# Reshaping a nanobody against 14 kDa phosphohistidine phosphatase

Our target is 14 kDa phosphohistidine phosphatase: MCTQTKAAALMANIPLADIDPSGVFKYVLIRVHSKETDDDAEVDIVRGYGWAEYHADIYDKVSEELERSGDLDCECIGGGRIKHDAQAKKIHVYGYSMGFGRANHAVSTEKLKARYPDYEVTWDNEGY

Our starting nanobody, numbered sequentially along the chain, is: QVQLVETGGGLVQTGGSLRLSCKASGRTYRIAAMGWFRQAPGKERDFVAKIIFIFGSTTYADSVKGRFTISRDNASNMVYLLMNNLKPEDTAVYYCAAALEREDFGNSPSQFDYWGQGTQVTVSS

The predicted pose of the binder on its target:
């Protein structure tokens, strides 16, 4: 039986991917890690929403929610866009954030495939 | 939620040099570009230089090309304007400006979202 840190317990309840159910919208890849220097627990998460005017709007909202406990720190490690075609069961990840740079879309795609196992999830480094 | 503070202005003789500094604070991760504008008495704010952060690309007004250099220190959230070979017509209040992300960056004051208080540069004969 392992003794789980508080940060690791919190991370276990964080969805690895959460995106709008359809449309074309901005997304960010966020690295969540423990505030404790001796705790190397971390996870990367995908968040994308059509309400956001800026990539930073998504990051602001998500990081404020996750950091509320005082146990976690967040860093935005890039952004882009997601096209979510729920009817066709296709997700495409592309582009970049002018503020945060391009996310590693291969990492984002792995998270999305796990959330949507019956989807065709693709990515490229083209567009904005 | 972004604040900009300029320093480094002053009085300098023709042919001299000055370096202006701009410190950004607050939610600085929201800034995608920074630049410098200047305003002489009775005139509108004129574009001087800008830097787009993710590309490191710089743009200069024709009147300052080859004399002025904009640069950025990511670690300190500082943007600098090194002004060499100064002329009396460079006399103005210099403003630091910051722009949030957008698809296409222009050189108009209307395309910048945050502004500093300004610093006076006076170039004497």
């Amino acid at each position: 039986m392992c003794t789980q840190t508080k940060a690791a317990a919190l991370m276990a309840n964080i969805p690895l991917a959460d995106i709008d159910p359809s449309g074309v919208f901005k997304y960010v890849l966020i690295r969540v890690h423990s505030k404790e220097t001796d705790d190397d627990a971390e996870v990367d998460i995908v968040r994308g929403y059509g309400w956001a005017e800026y990539h930073a709007d998504i990051y602001d909202k998500v990081s404020e929610e996750l950091e509320r406990s005082g146990d976690l720190d967040c860093e935005c490690i890039g952004g882009g866009r997601i096209k979510h075609d729920a009817q066709a069961k296709k997700i495409h990840v592309y582009g970049y954030s002018m503020g945060f740079g391009r996310a590693n879309h291969a990492v984002s795609t792995e998270k999305l495939k796990a959330r949507y196992p019956d989807y065709e999830v693709t990515w490229d480094n083209e567009g904005y | 939620q972004v604040q900009l503070v300029e320093t480094g202005g002053g009085l300098v003789q023709t042919g001299g040099s000055l370096r202006l500094s701009c410190k950004a604070s607050g939610r600085t991760y929201r800034i995608a570009a920074m630049g410098w504008f200047r305003q002489a008495p009775g005139k509108e704010r004129d574009f001087v230089a800008k830097i787009i952060f993710i590309f490191g690309s710089t743009t200069y007004a024709d009147s300052v090309k080859g004399r002025f250099t904009i640069s950025r220190d990511n670690a300190s959230n500082m943007v600098y304007l090194l002004m060499n070979n100064l002329k009396p017509e460079d006399t103005a209040v210099y403003y630091c400006a910051a722009a949030l992300e957008r698809e296409d960056f222009g050189n108009s004051p209307s395309q910048f979202d945050y502004w500093g208080q300004g610093t006076q540069v006076t170039v004497s004969s």

Every structure and effect we discuss comes from computed predictions and their comparison, not from measurement.

## 1. A32L

Let's begin in the binder's CDR1, where A32 rests against target M98, and swap its methyl group for a leucine side chain. The predicted affinity conferred by A32L falls far short of that of the template, our name for the best design so far.

No reliable bound arrangement emerges, so we have no new contacts to inspect. There may simply be too little room for leucine beside target M98. We keep the starting design.

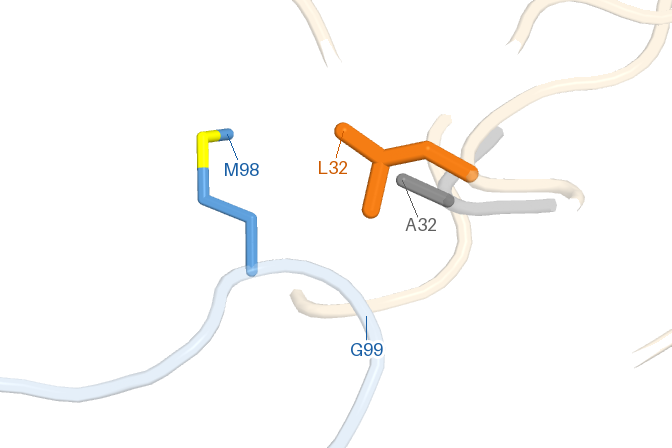
A32L beside target M98 and G99, with the old side chain in gray, the new one in orange and target residues in blue. The close-ups each come from a single predicted structure, whose polar contacts are dashed; the text follows the consensus of the predictions, so the two can differ.

## 2. Y29W and F55H

Now we pair Y29W in CDR1 with F55H in CDR2. Binder Y29 lies against target A56, Y59, D60 and F100 and hydrogen-bonds to D60, while binder F55 leans on target Y96 and M98. The expected effect on affinity is severely detrimental.

Again, the binder cannot be placed with confidence. The more polar histidine may suit that hydrophobic patch poorly, but this variant cannot separate the substitutions. Neither is kept.

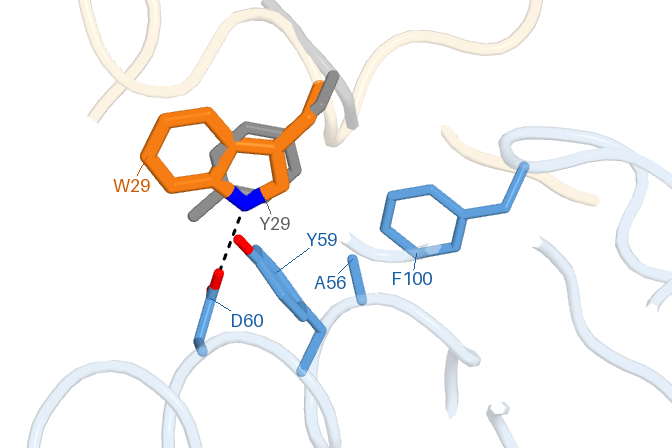
Y29W among target A56, Y59, D60 and F100.

## 3. Y29W and S110D

Here Y29W again replaces the tyrosine that bonds to target D60, this time alongside S110D, at a CDR3 position with no persistent target contact. In terms of predicted binding, this variant is improved.

Binder W29 sits against target Y59 and F100 and preserves the hydrogen bond to D60, while binder R30 gains a hydrogen bond to the backbone of target A56. We cannot say which substitution helps, although tryptophan's acceptance here casts suspicion on F55H in the previous variant. Both Y29W and S110D enter the template.

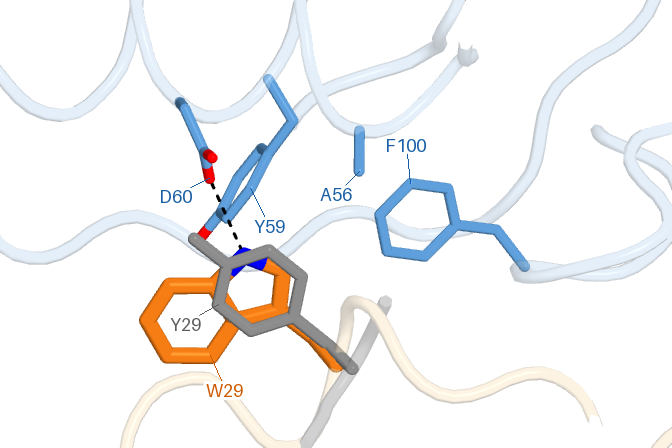
Y29W with target A56, Y59, D60 and F100 around it.

## 4. R27K and I54F

Binder R27, in CDR1, forms a salt bridge with target D60, and binder I54, in CDR2, nestles against target Y96 and M98. We make them lysine and phenylalanine, respectively. Against the template, this pair is predicted to leave the nanobody a far poorer binder.

There is no trustworthy complex to examine. Lysine keeps the charge but has less reach, and phenylalanine stays hydrophobic but needs more room, so either could spoil the fit. The template stands.

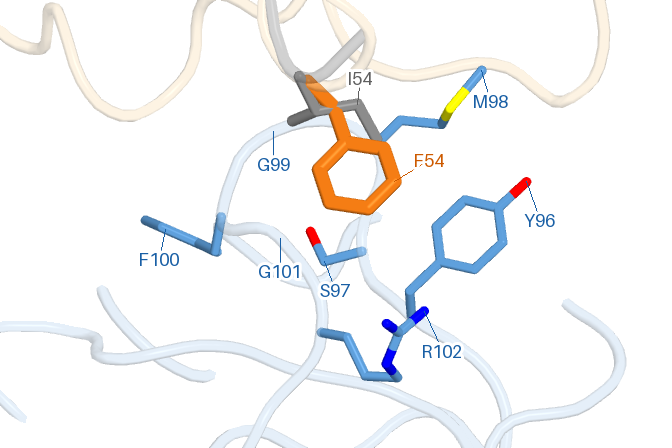
I54F beside the target stretch from Y96 to R102.

## 5. R30Y

Next we put tyrosine at CDR1 position 30. The arginine there makes salt bridges with target D57 and D60, touches target A56 and hydrogen-bonds to its backbone. The computed outcome of R30Y is a gain in binding to the target.

Binder Y30 lies along target A56, D57 and D60 and hydrogen-bonds to D57, and binder I54 picks up contact with target F100. Notice that we have given up salt bridges on an acidic helix. A plausible reading is that a ring covering the surface, with a hydroxyl for the carboxylate, is worth more than a flexible, exposed charge. R30Y joins the template.

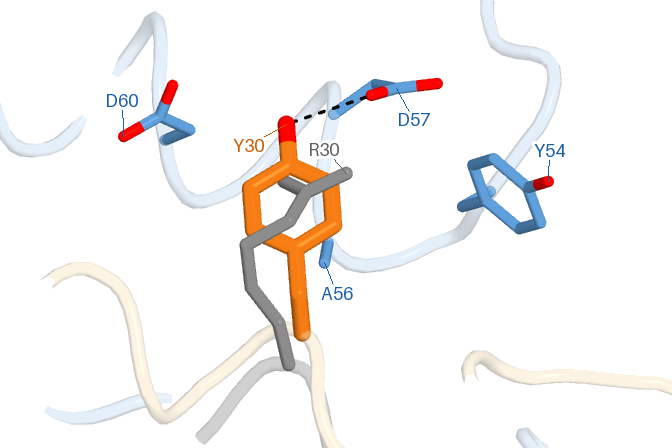
R30Y next to target Y54, A56, D57 and D60.

## 6. L100G

Moving to CDR3, we remove the side chain of binder L100, which rests on target Y54. The modelled affinity conferred by L100G trails that of the template.

Glycine makes no lasting contact. Binder E101 now touches target Y54 but loses its hydrogen bonds to target S97 and the M98 backbone, and binder I54 lets go of target F100. Leucine probably both covers the tyrosine and steadies the loop, so we keep it.

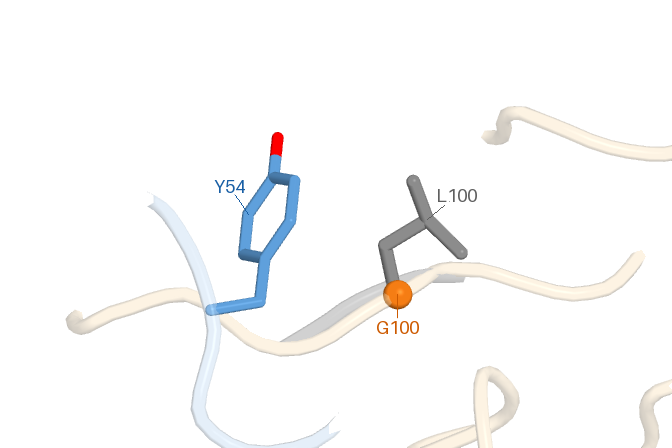
L100G opposite target Y54.

## 7. F105Y

Further along CDR3, binder F105 presses on target M98. What happens if we add a hydroxyl with F105Y? Essentially no effect on affinity is expected.

The ring still meets target M98, as binder A32 now does, and binder E101 trades its hydrogen bond to the target backbone at M98 for one at G99. The ring seems to do the work with or without the hydroxyl. The template retains phenylalanine.

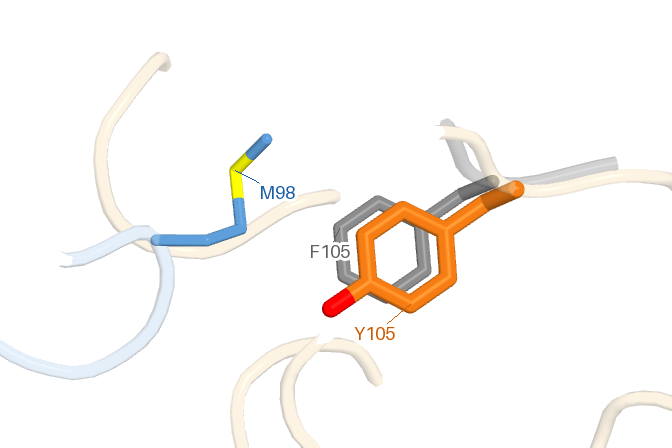
F105Y alongside target M98.

## 8. W29N and I52V

Binder W29 currently contacts target Y59, D60 and F100, with a hydrogen bond to D60. We combine W29N with I52V, at a CDR2 position lacking any stable target contact. As for predicted binding, this variant is badly impaired.

Binder N29 still bonds to target D60 and touches F100 but no longer covers Y59, while binder V52 only grazes target M98. Binder Y30, I54 and F55 each lose some packing too. This suggests that the hydrogen bond cannot stand in for the ring, though I52V may share the blame. We take neither forward.

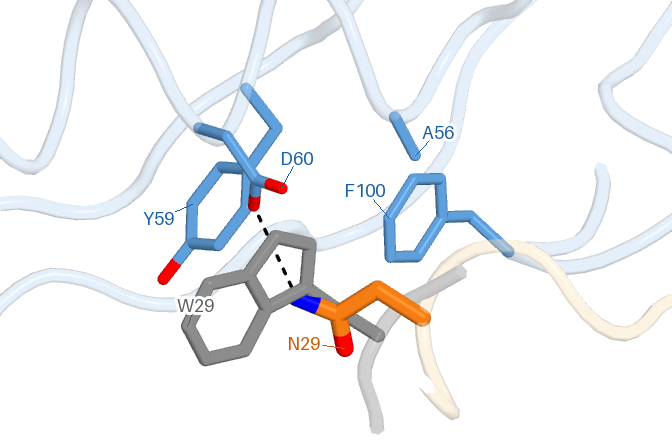
W29N among target A56, Y59, D60 and F100.

## 9. W29Y and D104E

Now we turn that same tryptophan, set against target Y59, D60 and F100, back into tyrosine. With it comes D104E, lengthening a CDR3 acid that has no consistent target contact. Compared with the template, the pair is predicted to make the nanobody a better binder.

Binder Y29 keeps the same partners and the hydrogen bond to target D60, binder E104 finds no steady partner, and binder I54 loses touch with target F100. These contacts don't explain the gain, and we cannot credit either substitution alone. Both go into the template.

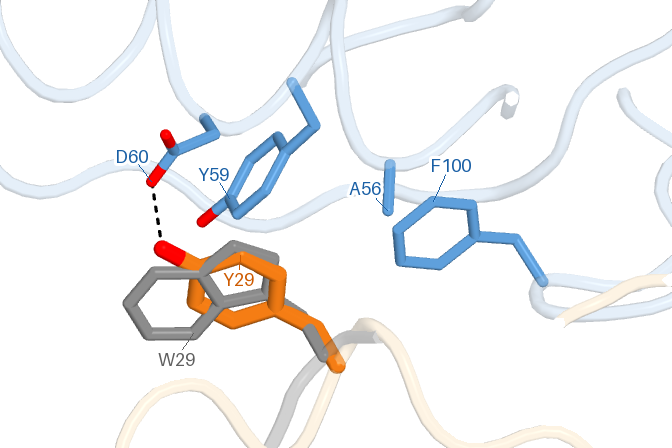
W29Y facing target A56, Y59, D60 and F100.

## 10. I54S and L100V

Here we shrink two hydrophobic binder residues. I54, against target Y96 and M98, becomes serine, and L100, against target Y54, becomes valine. The predicted outcome is a loss of binding to the target.

Both new residues keep those partners, and binder S54 even adds a backbone-to-backbone hydrogen bond with target M98. Some packing appears elsewhere, but binder F55 leaves target M98, binder R27 stops packing against target D60, and binder E101 loses its bond to target S97. Perhaps the smaller side chains let the loops settle less favorably. The template is unchanged.

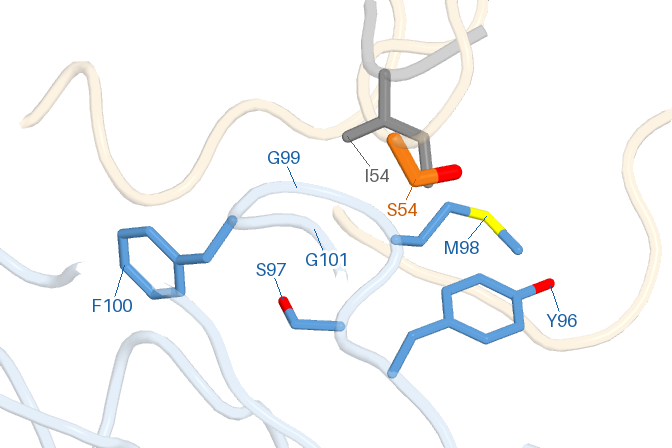
I54S along the target loop from Y96 to G101.

## 11. Y29L and R102Q

Binder Y29 offers its ring to target Y59, D60 and F100, whereas binder R102, in CDR3, only brushes target M98 and Y128. We make them leucine and glutamine. The expected affinity conferred by Y29L with R102Q is below that of the template.

Binder L29 contacts only target Y59, with no hydrogen bond to D60, and binder R27 loses its packing on target D60. Binder Q102 remains as peripheral as the arginine was. The missing tyrosine is therefore the likelier cause, though it is not isolated here. We keep neither substitution.

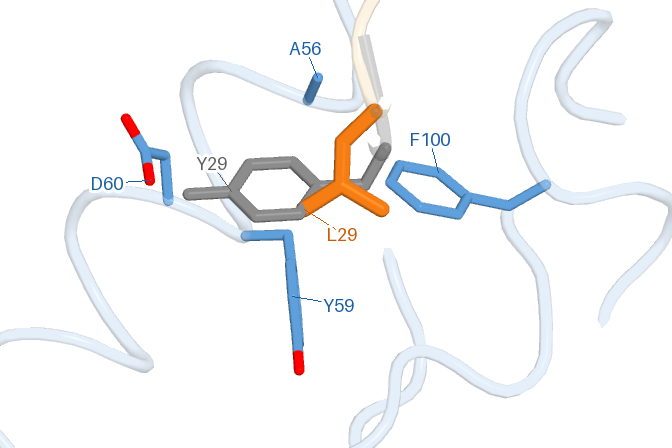
Y29L near target A56, Y59, D60 and F100.

## 12. E103V

Binder E103, in CDR3, lies against target Y128, and we replace it with the short, hydrophobic valine. The computed effect of E103V on affinity is detrimental.

Valine makes only glancing contact with target M98 and Y128. Glutamate's length may be what lets it reach the tyrosine, although its charge could matter as well. It stays in the template.

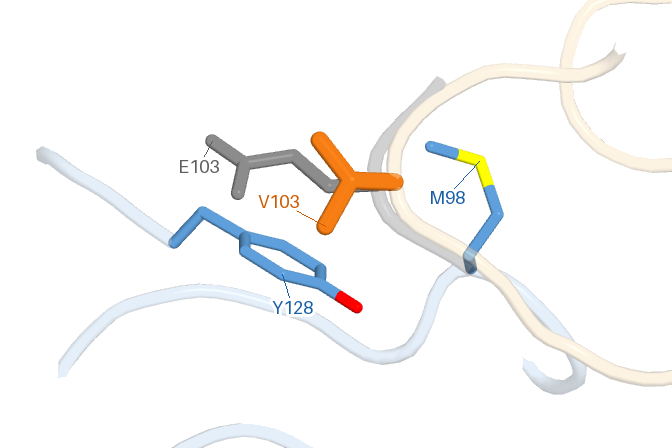
E103V with target M98 and Y128.

## 13. Y29I

Let's change binder position 29 on its own. Y29I puts a branched aliphatic side chain where tyrosine contacts target Y59, D60 and F100. Binding-wise, the variant is predicted to be impaired.

Isoleucine reaches all those partners, and target A56 too, but its side chain cannot hydrogen-bond to D60. Binder R27 also loses its packing against that aspartate. Hydrophobic contact alone apparently falls short of a flat ring carrying a hydrogen-bond donor, so tyrosine stays.

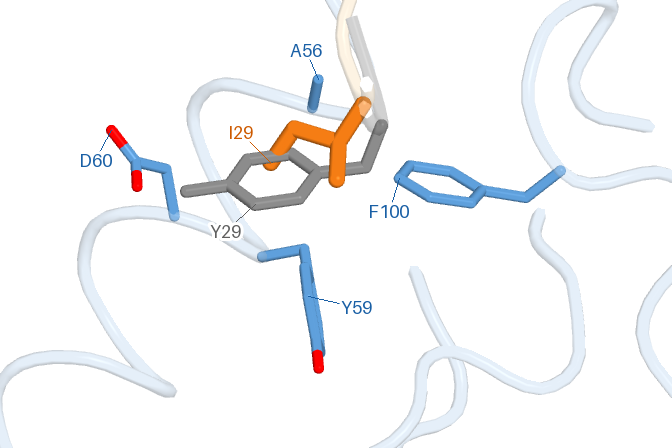
Y29I amid target A56, Y59, D60 and F100.

## 14. R27Y and E101M

This variant combines R27Y with E101M. Binder R27 is salt-bridged to target D60. Binder E101, in CDR3, fits against target H55 and M98 and hydrogen-bonds to both their backbones, as well as to target H55 and S97 themselves. Against the template, the pair is predicted to leave a much poorer binder.

No dependable binding mode is found. Tyrosine cannot form the salt bridge, and methionine cannot reproduce a carboxylate's hydrogen bonds, so either loss could be responsible. We keep both charged residues.

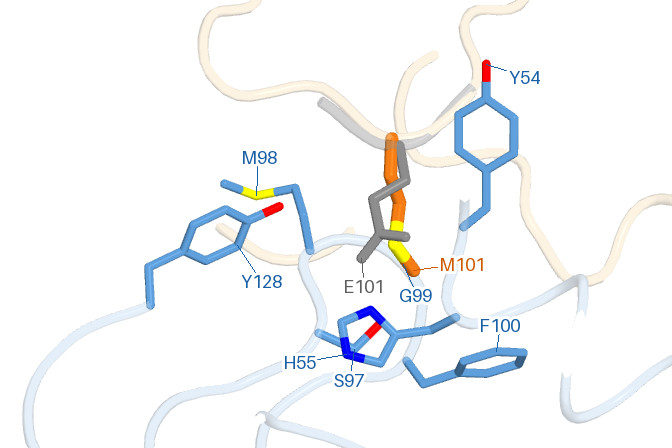
E101M, with the variant laid onto the earlier design's pose, near target residues including H55, S97 and M98.

## 15. Y29G

Suppose we delete the side chain of binder Y29, taking away both its contact with target Y59, D60 and F100 and its hydrogen-bond donor. The modelled outcome of Y29G is a large loss of binding to the target.

Glycine scarcely reaches target A56 and F100. The damage also spreads: binder R27 loses packing on target D60, binder F55 leaves target M98, and binder E101 loses its bond to target S97. We can infer that the tyrosine helps seat all three binder loops, and we retain it.

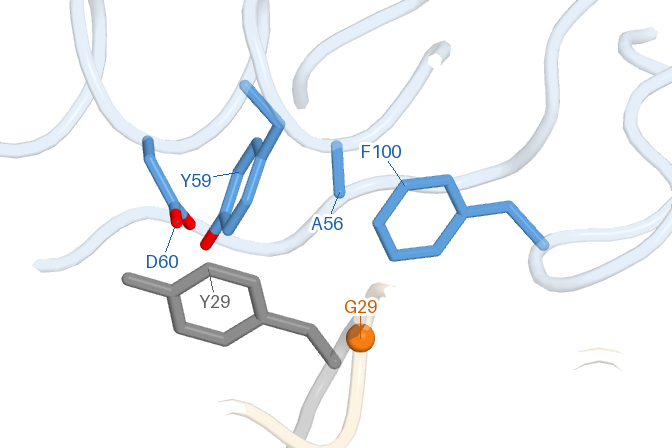
Y29G opposite target A56, Y59, D60 and F100.

## 16. A32S and F105Y

Now we add hydroxyls through A32S and F105Y. In the template, binder A32 only skims target M98 and G99, while binder F105 rests on target M98. The predicted affinity conferred by the pair roughly equals that of the template.

Both new side chains contact target M98. Since F105Y alone is about neutral, serine appears tolerated at binder position 32, which fits the idea that leucine is too large there. Neither substitution is adopted.

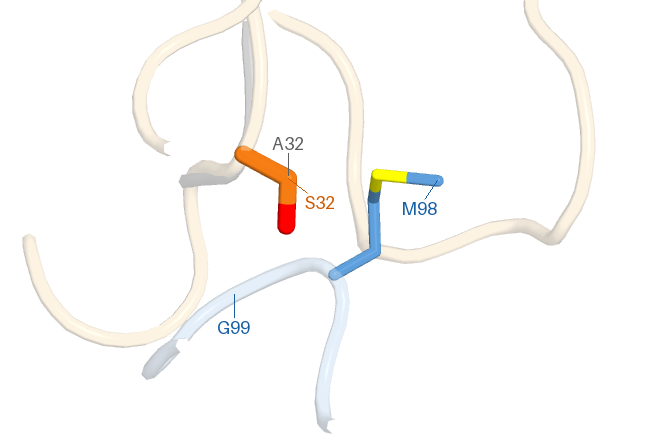
A32S beside target M98 and G99.

## 17. Y30K and R102Y

Binder Y30 now spreads over target Y54, A56, D57 and D60 and hydrogen-bonds to D57, while binder R102 lightly touches target M98 and Y128. We make them lysine and tyrosine, respectively. The expected effect on affinity is strongly detrimental.

The binder's placement is too uncertain to read contacts from. Losing the ring at position 30 would fit what R30Y shows us, but a bulky ring at binder position 102 could also disturb CDR3. The template stands.

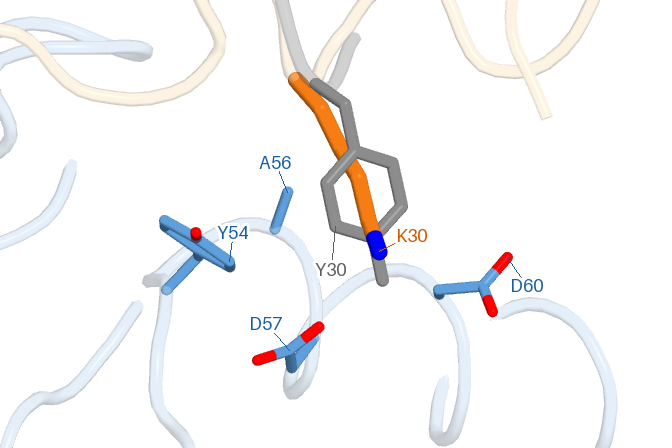
Y30K, with the variant superimposed on the earlier design's pose, beside target Y54, A56, D57 and D60.

## What this target wants from a binder

Our best design is variant 9, which differs from the start by R30Y, D104E and S110D, with position 29 back at tyrosine. It is predicted to bind far better than the starting nanobody, through a confidently modelled interface.

Its sequence is: QVQLVETGGGLVQTGGSLRLSCKASGRTYYIAAMGWFRQAPGKERDFVAKIIFIFGSTTYADSVKGRFTISRDNASNMVYLLMNNLKPEDTAVYYCAAALEREEFGNSPDQFDYWGQGTQVTVSS

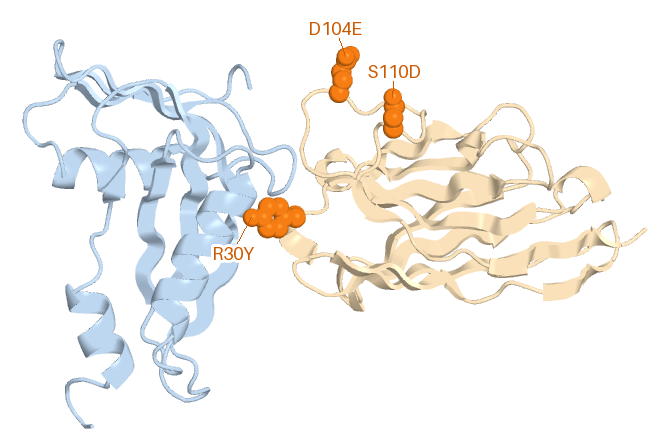
The whole final complex, with the target in pale blue, the binder in pale orange and side chains that differ from the start as orange spheres.

So what do the predictions favor? On the target's acidic helix, they favor aromatic residues that can also donate hydrogen bonds: tyrosine at binder position 30, the only gain traced to a single substitution, and tyrosine or tryptophan at 29. Binder R27 adds a salt bridge to target D60.

Around target Y96 and M98, they favor the binder's hydrophobic I54 and F55, a ring at 105 and a small residue at 32. In CDR3, they favor keeping L100 against target Y54, E103 against target Y128, and E101 bonded to target H55, S97 and M98. The evidence for binder positions 27, 54, 55 and 101 comes from paired substitutions, and the separate contributions of D104E and S110D remain unknown.

Finally, the predictions argue against bulk at binder position 32, losing the ring at 29 or 30, and cutting back the side chains at 100 or 103. They also caution us against assuming that an acidic patch is best met with a positive charge.